# Nanobody mutations at the surface of a VOC domain protein

The target is a VOC domain-containing protein, a member of the vicinal oxygen chelate family.

Target sequence: MELGAFSVSLTVKDINKSKAFYENLGFQSFGGDPEQHWLIMKNGSCVIGLFQGMFEQNILTFNPGWNQEAENMDWFTDVRDLQKQLKEKGIKILSEADEAGEGPESFTIEDPDGNPILIDQHR

Its site combines an aromatic, nonpolar patch (Trp38, Phe51, Met54, Phe55) with a polar, acidic region (Ser95, Glu96, Asp98, Glu105, Ser106, Asp120). The binder is a nanobody, with three binding loops, CDR1 to CDR3, on a supporting framework.

Starting binder sequence: QVQLQESGGGLVQAGGSLRLSCAASGNHLGNSITGWYRQAPGKEREFVAAIGHSGFISYADSVKGRFTISRDNAKNTVYLQMNSLKPEDTAVYYCASIGKGYWGQGTQVTVSS

Structure prediction before any mutation:
Amino acid sequence: MELGAFSVSLTVKDINKSKAFYENLGFQSFGGDPEQHWLIMKNGSCVIGLFQGMFEQNILTFNPGWNQEAENMDWFTDVRDLQKQLKEKGIKILSEADEAGEGPESFTIEDPDGNPILIDQHR
Amino acid sequence: QVQLQESGGGLVQAGGSLRLSCAASGNHLGNSITGWYRQAPGKEREFVAAIGHSGFISYADSVKGRFTISRDNAKNTVYLQMNSLKPEDTAVYYCASIGKGYWGQGTQVTVSS
């Protein structure tokens, strides 16, 4: 099972302070805008998202159909098929993708410790 | 294609109320983060309010207690209820899909003194 590109979406209190901190760790801006209270940063293949005031817990985020450079892949498993496969494995889906249709969609799950996971297809 | 369309702007007297709507097509707002931003003439765009995946809500300090953000998943629409409006609330209001880079065209709100 391939989930696509991986990042950690971090809840932050002061996005400009956090941006400066991760720049000191060699991260550079990759997408978003800190004035809009969200920013995606990369250091090589390491990807983080900074989100000010958008959620309470950090989120493990996967993007079906993207590689780690956010480029479209020629082959991937659609998010709706991933959701179906996880349901067949007995995993509870917290916020379901609409199984009808195609294109961008998302669903959420939690691991056994309640850590949130977002499967977020942008294509 | 994801599209966002704002409506509900207009002219209102200070102390009055307006309700803005952000209708989406091409995805479900219940699985995304939706934000409201505003830009007054000669100023930079600023954050107003957001509603997240699980319904987590945040507001800019300048609007707390006066503005309420909400979501109706059945209508695929996010609302911004604006009460006790002040002339400094005058701006073009934009909705956005946070983390995905989609923006509406904006709706003008003008608060007369």
């Amino acid at each position: 099972m391939e989930l696509g590109a991986f990042s950690v979406s971090l809840t932050v209190k002061d996005i400009n302070k956090s941006k400066a901190f991760y720049e000191n760790l060699g991260f550079q801006s990759f997408g978003g805008d800190p004035e809009q209270h969200w920013l995606i940063m990369k250091n090589g293949s390491c990807v983080i998202g900074l989100f000010q005031g958008m959620f309470e817990q950090n989120i493990l985020t996967f993007n079906p159909g993207w590689n780690q450079e956010a480029e479209n892949m020629d082959w991937f498993t659609d998010v709706r098929d991933l959701q179906k496969q996880l349901k067949e494995k007995g995993i509870k889906i917290l916020s379901e993708a609409d199984e009808a249709g195609e294109g961008p969609e998302s669903f959420t799950i939690e691991d056994p410790d309640g850590n949130p996971i977002l499967i977020d297809q942008h294509r | 294609q994801v599209q966002l369309q704002e409506s509900g702007g207009g002219l209102v007297q200070a102390g009055g109320s307006l309700r803005l709507s952000c209708a989406a097509s091409g995805n479900h707002l219940g699985n995304s983060i939706t934000g409201w931003y505003r830009q007054a003439p000669g100023k930079e765009r600023e954050f107003v309010a957001a509603i997240g995946h699980s319904g987590f809500i945040s507001y800019a300090d300048s609007v707390k207690g006066r503005f309420t953000i909400s979501r109706d998943n059945a209508k695929n629409t996010v609302y911004l209820q604006m009460n006790s409006l002040k002339p400094e609330d005058t701006a073009v209001y934009y909705c956005a899909s946070i983390g995905k880079g989609y923006w509406g065209q904006g709706t003008q709100v003008t608060v007369s003194s």

Numbering runs sequentially along each chain and follows no antibody scheme. Every structure and binding outcome here comes from computation rather than experiment. Each trial mutates the baseline, the best design so far, which stays in place unless the variant surpasses it.

## Trial 1: S58D+G99I

Predicted binding deteriorates after S58D+G99I. In the baseline, framework Ser58 hydrogen-bonds to the backbone of target Gly53, while Gly99 in CDR3 grazes target Trp38, Phe51 and His122. The variant cannot be placed reliably on the target, so its contacts are unknown and neither mutation can be singled out.

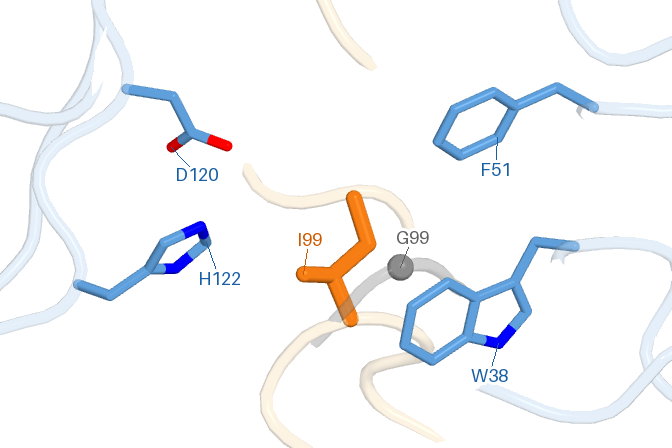
G99I beside target Trp38, Phe51 and His122, with the old side chain gray, the new one orange and target residues blue. Each close-up shows one of several predicted models, with close polar atoms joined by dashes; only those that persist from model to model count as bonds in the text.

## Trial 2: H53K

Relative to the baseline, H53K greatly weakens the predicted association. His53 in CDR2 only brushes target Leu118, and the lysine variant yields no trustworthy binding geometry. So faint a contact does not explain so large a loss.

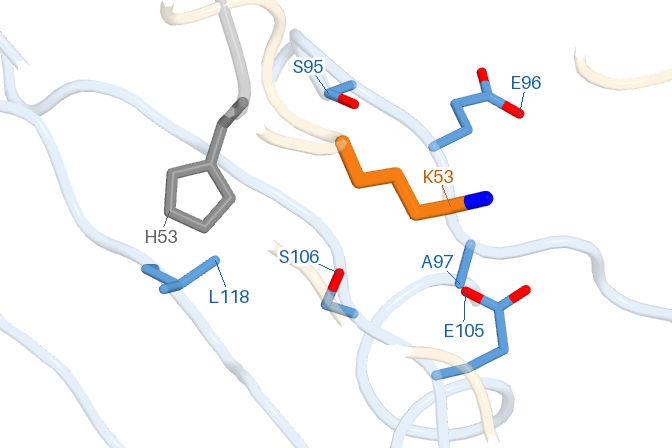
H53K with target Ser95, Glu105 and Leu118.

## Trial 3: G30R+K100R

G30R+K100R is a predicted gain for binding. In CDR1, Gly30 hardly reaches target Ser95, whereas Arg30 hydrogen-bonds to the backbone of target Glu96. In CDR3, Arg100 keeps the lysine's salt bridge to target Asp120 and its packing against His122. Arginine's reach and positive charge plausibly suit this acidic region, although the two contributions are not separated here. Both mutations enter the baseline.

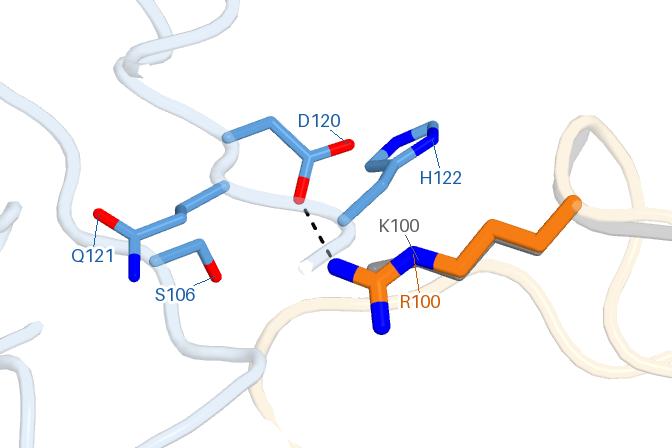
K100R with target Asp120 and His122.

## Trial 4: F56Q+G101P

Modelled binding deteriorates sharply after F56Q+G101P. Phe56 in CDR2 lies along the target loop from Gly53 to Glu56, but glutamine retains only the contact with Phe55. Binder Gly101 skims target Trp38, while proline finds no lasting partner. Binder Ser58 loses its hydrogen bond, and Tyr102 gains one to the backbone of target His122. Lost nonpolar packing, a constrained CDR3 or both could be responsible.

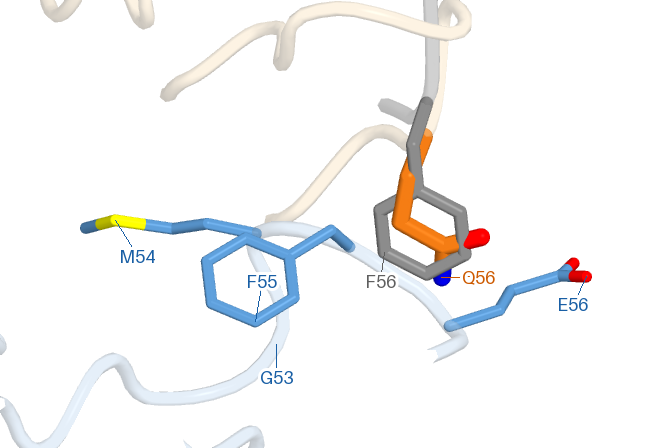
F56Q with target Gly53, Met54, Phe55 and Glu56.

## Trial 5: G99M+R100W

Compared with the baseline, G99M+R100W greatly weakens the computed association. Binder Met99 rests against target Phe51, which glycine only grazes. Binder Trp100 meets target Pro104 and His122, but the salt bridge to Asp120 disappears. Losing that charge pair is a plausible cost, though methionine may also contribute.

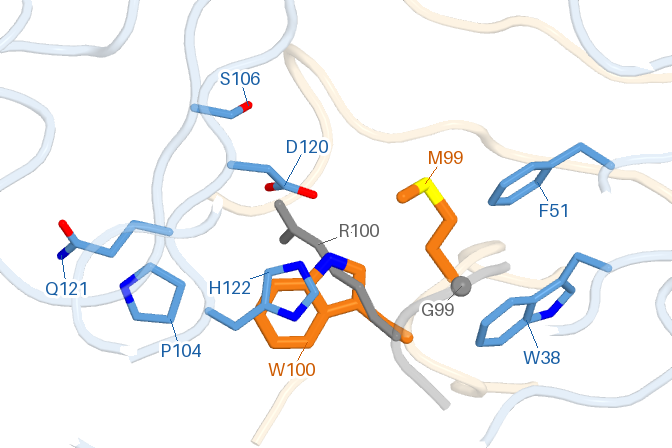
G99M+R100W with target Phe51, Pro104, Asp120 and His122.

## Trial 6: I98L

I98L is a large predicted loss for binding. Ile98 in CDR3 nestles against target Trp38, Phe51 and Met54, and leucine gives up Phe51. Elsewhere, binder His53 gains packing with target Leu118, while binder Ser58 loses packing with target Gly53. Because leucine and isoleucine are isomers, the result suggests that this patch selects for shape as well as hydrophobicity.

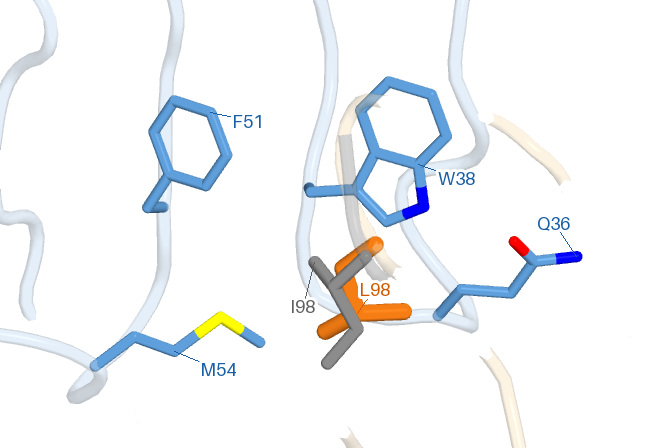
I98L with target Trp38, Phe51 and Met54.

## Trial 7: R100D

Binding is expected to deteriorate after R100D. The aspartate loses arginine's contacts with target Asp120 and His122 and merely brushes Trp38. The binder shifts: its Arg30 gains a salt bridge to target Glu105, but its Asn31 loses a hydrogen bond to target Ser106, and CDR2 packing at target Gly53 lapses. A negative charge probably suits the neighborhood of Asp120 poorly.

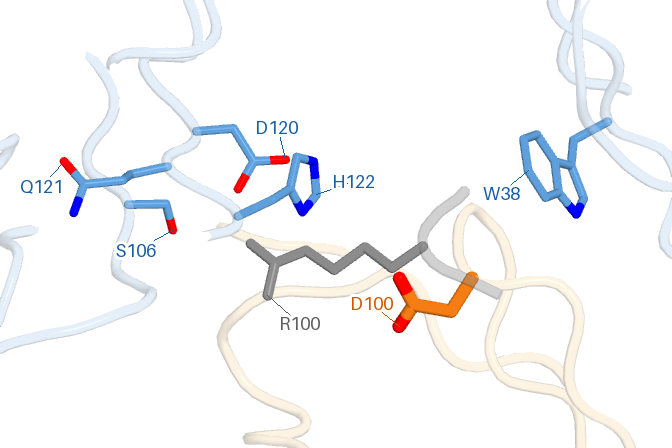
R100D with target Trp38, Asp120 and His122.

## Trial 8: G99Q

Relative to the baseline, G99Q leaves the predicted association essentially unchanged. Glutamine packs against target Trp38, Phe51 and His122, all of which glycine scarcely reaches. The cost of burying a polar amide may offset the added contact. The baseline keeps Gly99.

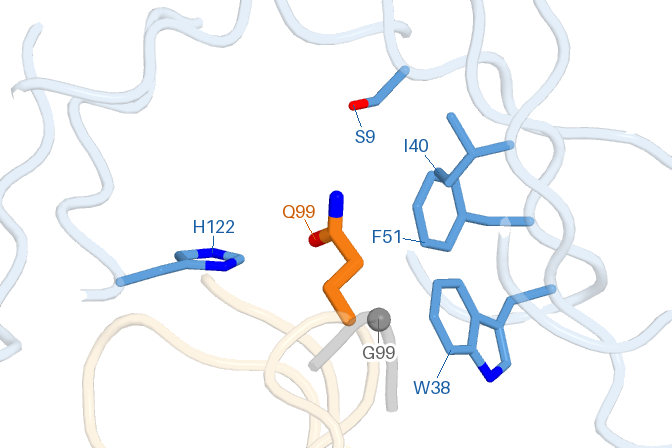
G99Q with target Trp38, Phe51 and His122.

## Trial 9: F56V

F56V is predicted to be binding-neutral. Valine preserves packing with target Met54, Phe55 and Glu56, although it misses Gly53 and binder Ser58 loses its hydrogen bond. A smaller nonpolar side chain apparently suffices on this loop. Phe56 stays in the baseline.

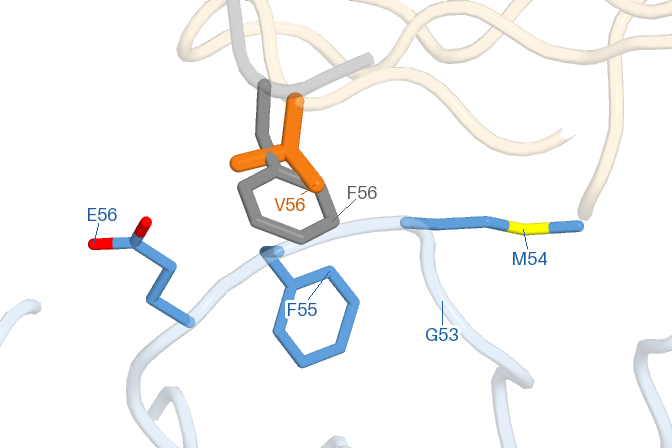
F56V with target Gly53, Met54, Phe55 and Glu56.

## Trial 10: G99N

Computed binding deteriorates steeply after G99N. Asparagine replaces glycine's light contacts with packing on target Phe51 alone. Bulk is an insufficient explanation, since the larger glutamine is tolerated. The shorter side chain may hold its amide in a less favorable spot, but the contacts do not settle this.

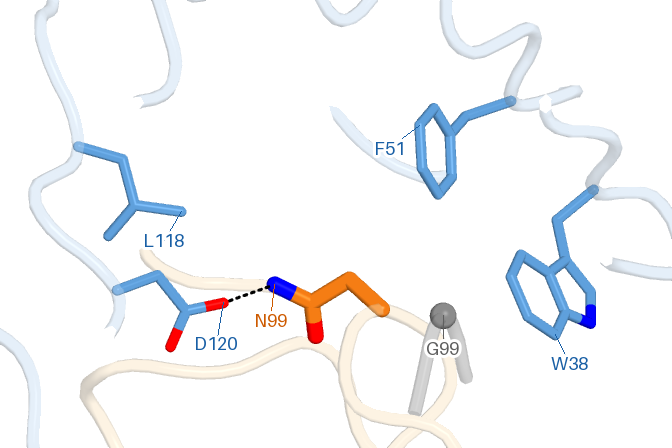
G99N with target Trp38 and Phe51.

## Trial 11: R30Q

Against the baseline, R30Q makes little difference to the modelled association. Glutamine loses the hydrogen bond to target Glu96 and only skims it and Ser95, while binder His53 settles against target Leu118. That bond therefore seems dispensable, though the baseline retains Arg30.

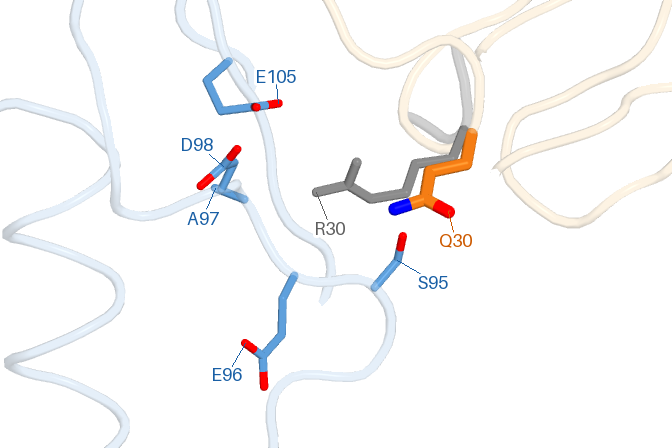
R30Q with target Ser95, Glu96 and Glu105.

## Trial 12: H28A+R30S

H28A+R30S is a predicted loss for binding. His28 in CDR1 leans on target Asp98 and hydrogen-bonds to Glu105, whereas alanine keeps just a faint contact with Glu105. Binder Ser30 loses the bond to target Glu96, and binder His53 again meets target Leu118. Since R30Q sheds the same bond harmlessly, removing histidine is the likelier cause, although it is not tested alone.

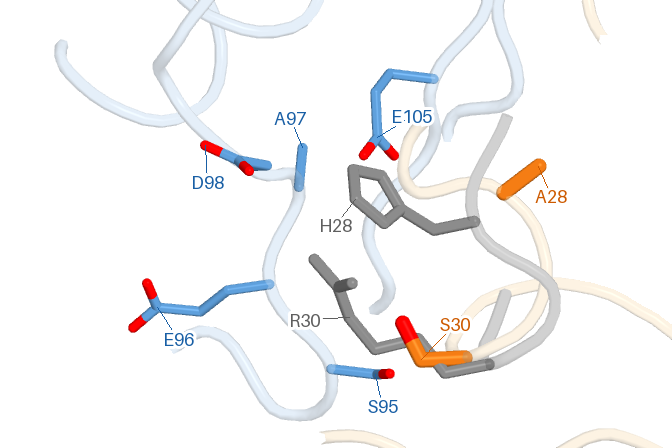
H28A+R30S with target Glu96, Asp98 and Glu105.

## Trial 13: N31R

Predicted binding deteriorates severely after N31R. Asn31 in CDR1 hydrogen-bonds to target Ser95 and Ser106, while arginine instead lies against Pro104 and Glu105. Binder His28 also loses its hold on target Asp98 and Glu105, and new contacts elsewhere, including a salt bridge from binder Arg30, do not compensate. The long side chain probably disrupts a closely spaced polar network.

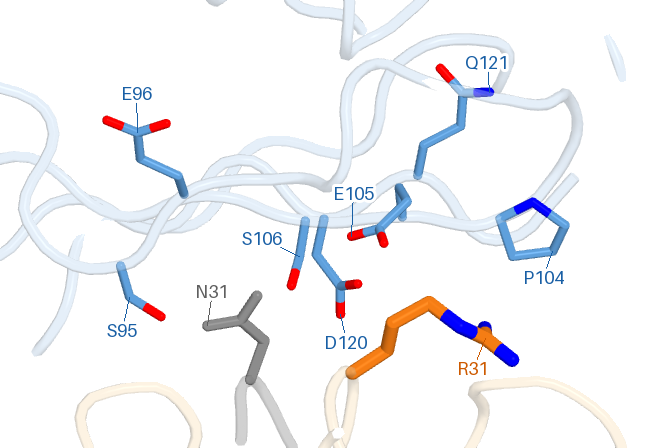
N31R with target Ser95, Pro104, Glu105 and Ser106.

## Trial 14: G26S+A50M

Relative to the baseline, G26S+A50M greatly weakens the expected association. Beforehand, binder Gly26 brushes target Pro104 and binder Ala50 sits against target Met54. The variant has no dependable placement. Methionine might crowd the interface or serine might reshape CDR1, but both ideas are conjecture.

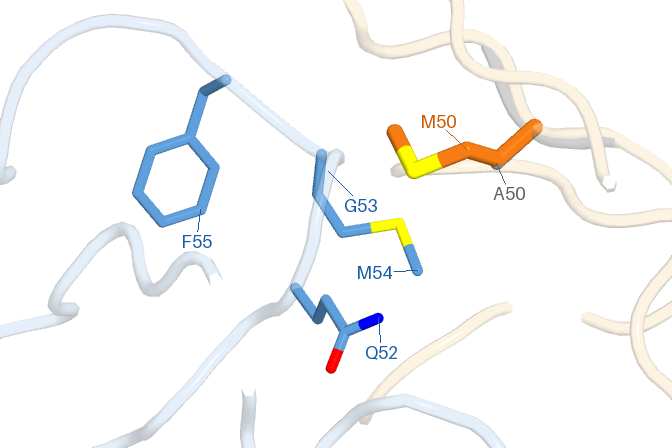
A50M, with the variant laid onto the baseline's pose, beside target Gly53, Met54 and Phe55.

## Trial 15: N31R+I33A

N31R+I33A is a large computed loss for binding. Binder Arg31 hydrogen-bonds to target Ser95 and forms a salt bridge with Glu105, but loses Ser106. Binder Ala33 gives up isoleucine's packing against target Phe51, Met54 and Phe55, and binder His28 again loses its contacts. Because N31R alone is already very costly, the share due to I33A is unknown.

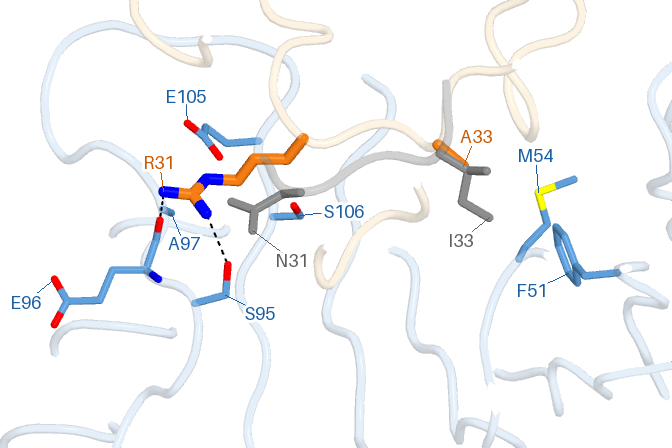
N31R+I33A with target Phe51, Met54, Ser95 and Glu105.

## Trial 16: N31G

Modelled binding deteriorates after N31G. Glycine keeps the hydrogen bond from its backbone to target Ser106 but lacks asparagine's side-chain bonds to Ser95 and Ser106. New contacts from binder Arg30 and His53 do not make up the difference. The surviving backbone bond may be why glycine costs less than arginine.

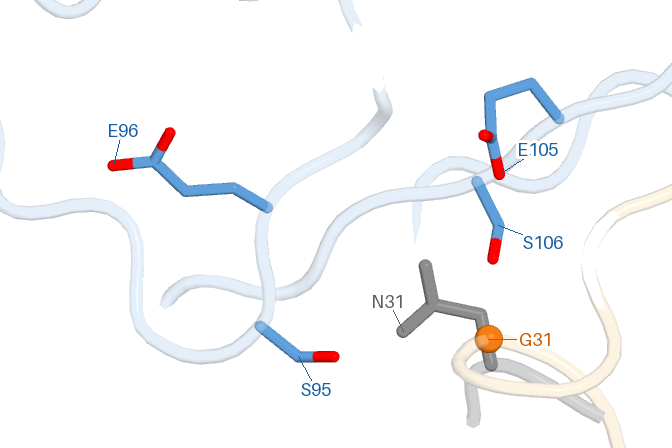
N31G with target Ser95 and Ser106.

## Trial 17: S58N

Relative to the baseline, S58N strengthens the predicted association. Asparagine keeps serine's hydrogen bond to the backbone of target Gly53 but not its packing, so local contacts do not explain the gain.

Elsewhere, binder Arg30 forms a salt bridge with target Glu105, binder Tyr37 hydrogen-bonds to target His37, and binder Ala96 meets target Gln36. Binder His28, Phe47 and Ala50 lose some packing. The benefit may come from this wider readjustment, and S58N is carried forward.

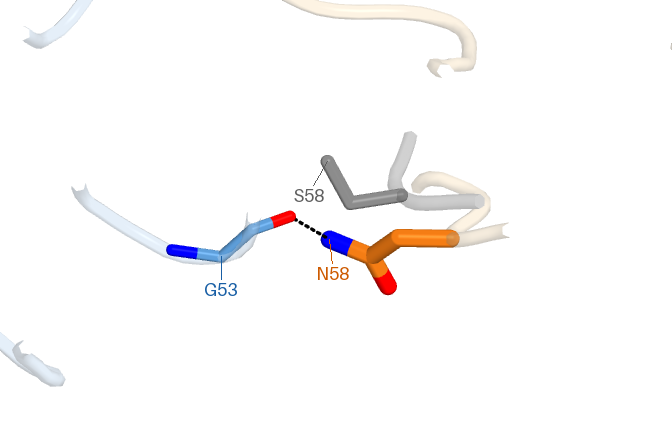
S58N with target Gly53.

## The resulting design: G30R+K100R+S58N

The best design overall carries G30R+K100R+S58N. It is predicted to bind far better than the starting nanobody, with moderate confidence in the modelled interface.

Final binder sequence: QVQLQESGGGLVQAGGSLRLSCAASGNHLRNSITGWYRQAPGKEREFVAAIGHSGFINYADSVKGRFTISRDNAKNTVYLQMNSLKPEDTAVYYCASIGRGYWGQGTQVTVSS

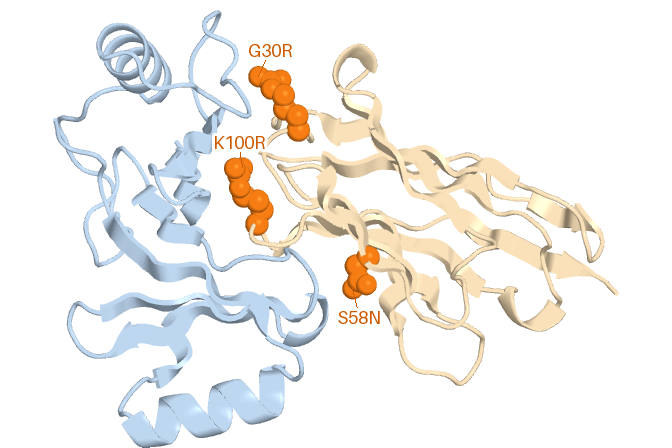
The whole final complex, with the target pale blue, the binder pale orange and the side chains changed by G30R+K100R+S58N as orange spheres.

## What this target wants from a binder

The predictions favor well-fitted nonpolar side chains over target Trp38, Phe51, Met54 and Phe55. Binder Ile33 and Ile98 cover this patch, with isoleucine strongly preferred to leucine at 98, while position 56 accepts phenylalanine or valine. In the framework, Asn58 is favored beside target Gly53, and Tyr37 and Trp103 engage the region around target Gln36.

On the polar side, the predictions favor a positive residue at binder position 100, facing target Asp120, and asparagine at 31, although the final model shows Asn31 only packing against target Ser106. Binder His28 is probably worth keeping, and position 30 accepts arginine or glutamine.

They argue against lysine at binder position 53, asparagine at 99, aspartate at 100, and arginine or glycine at 31. Mutations seen only in losing pairs remain suspect but unresolved. Neither a conservative substitution nor an added contact guarantees that predicted binding holds up.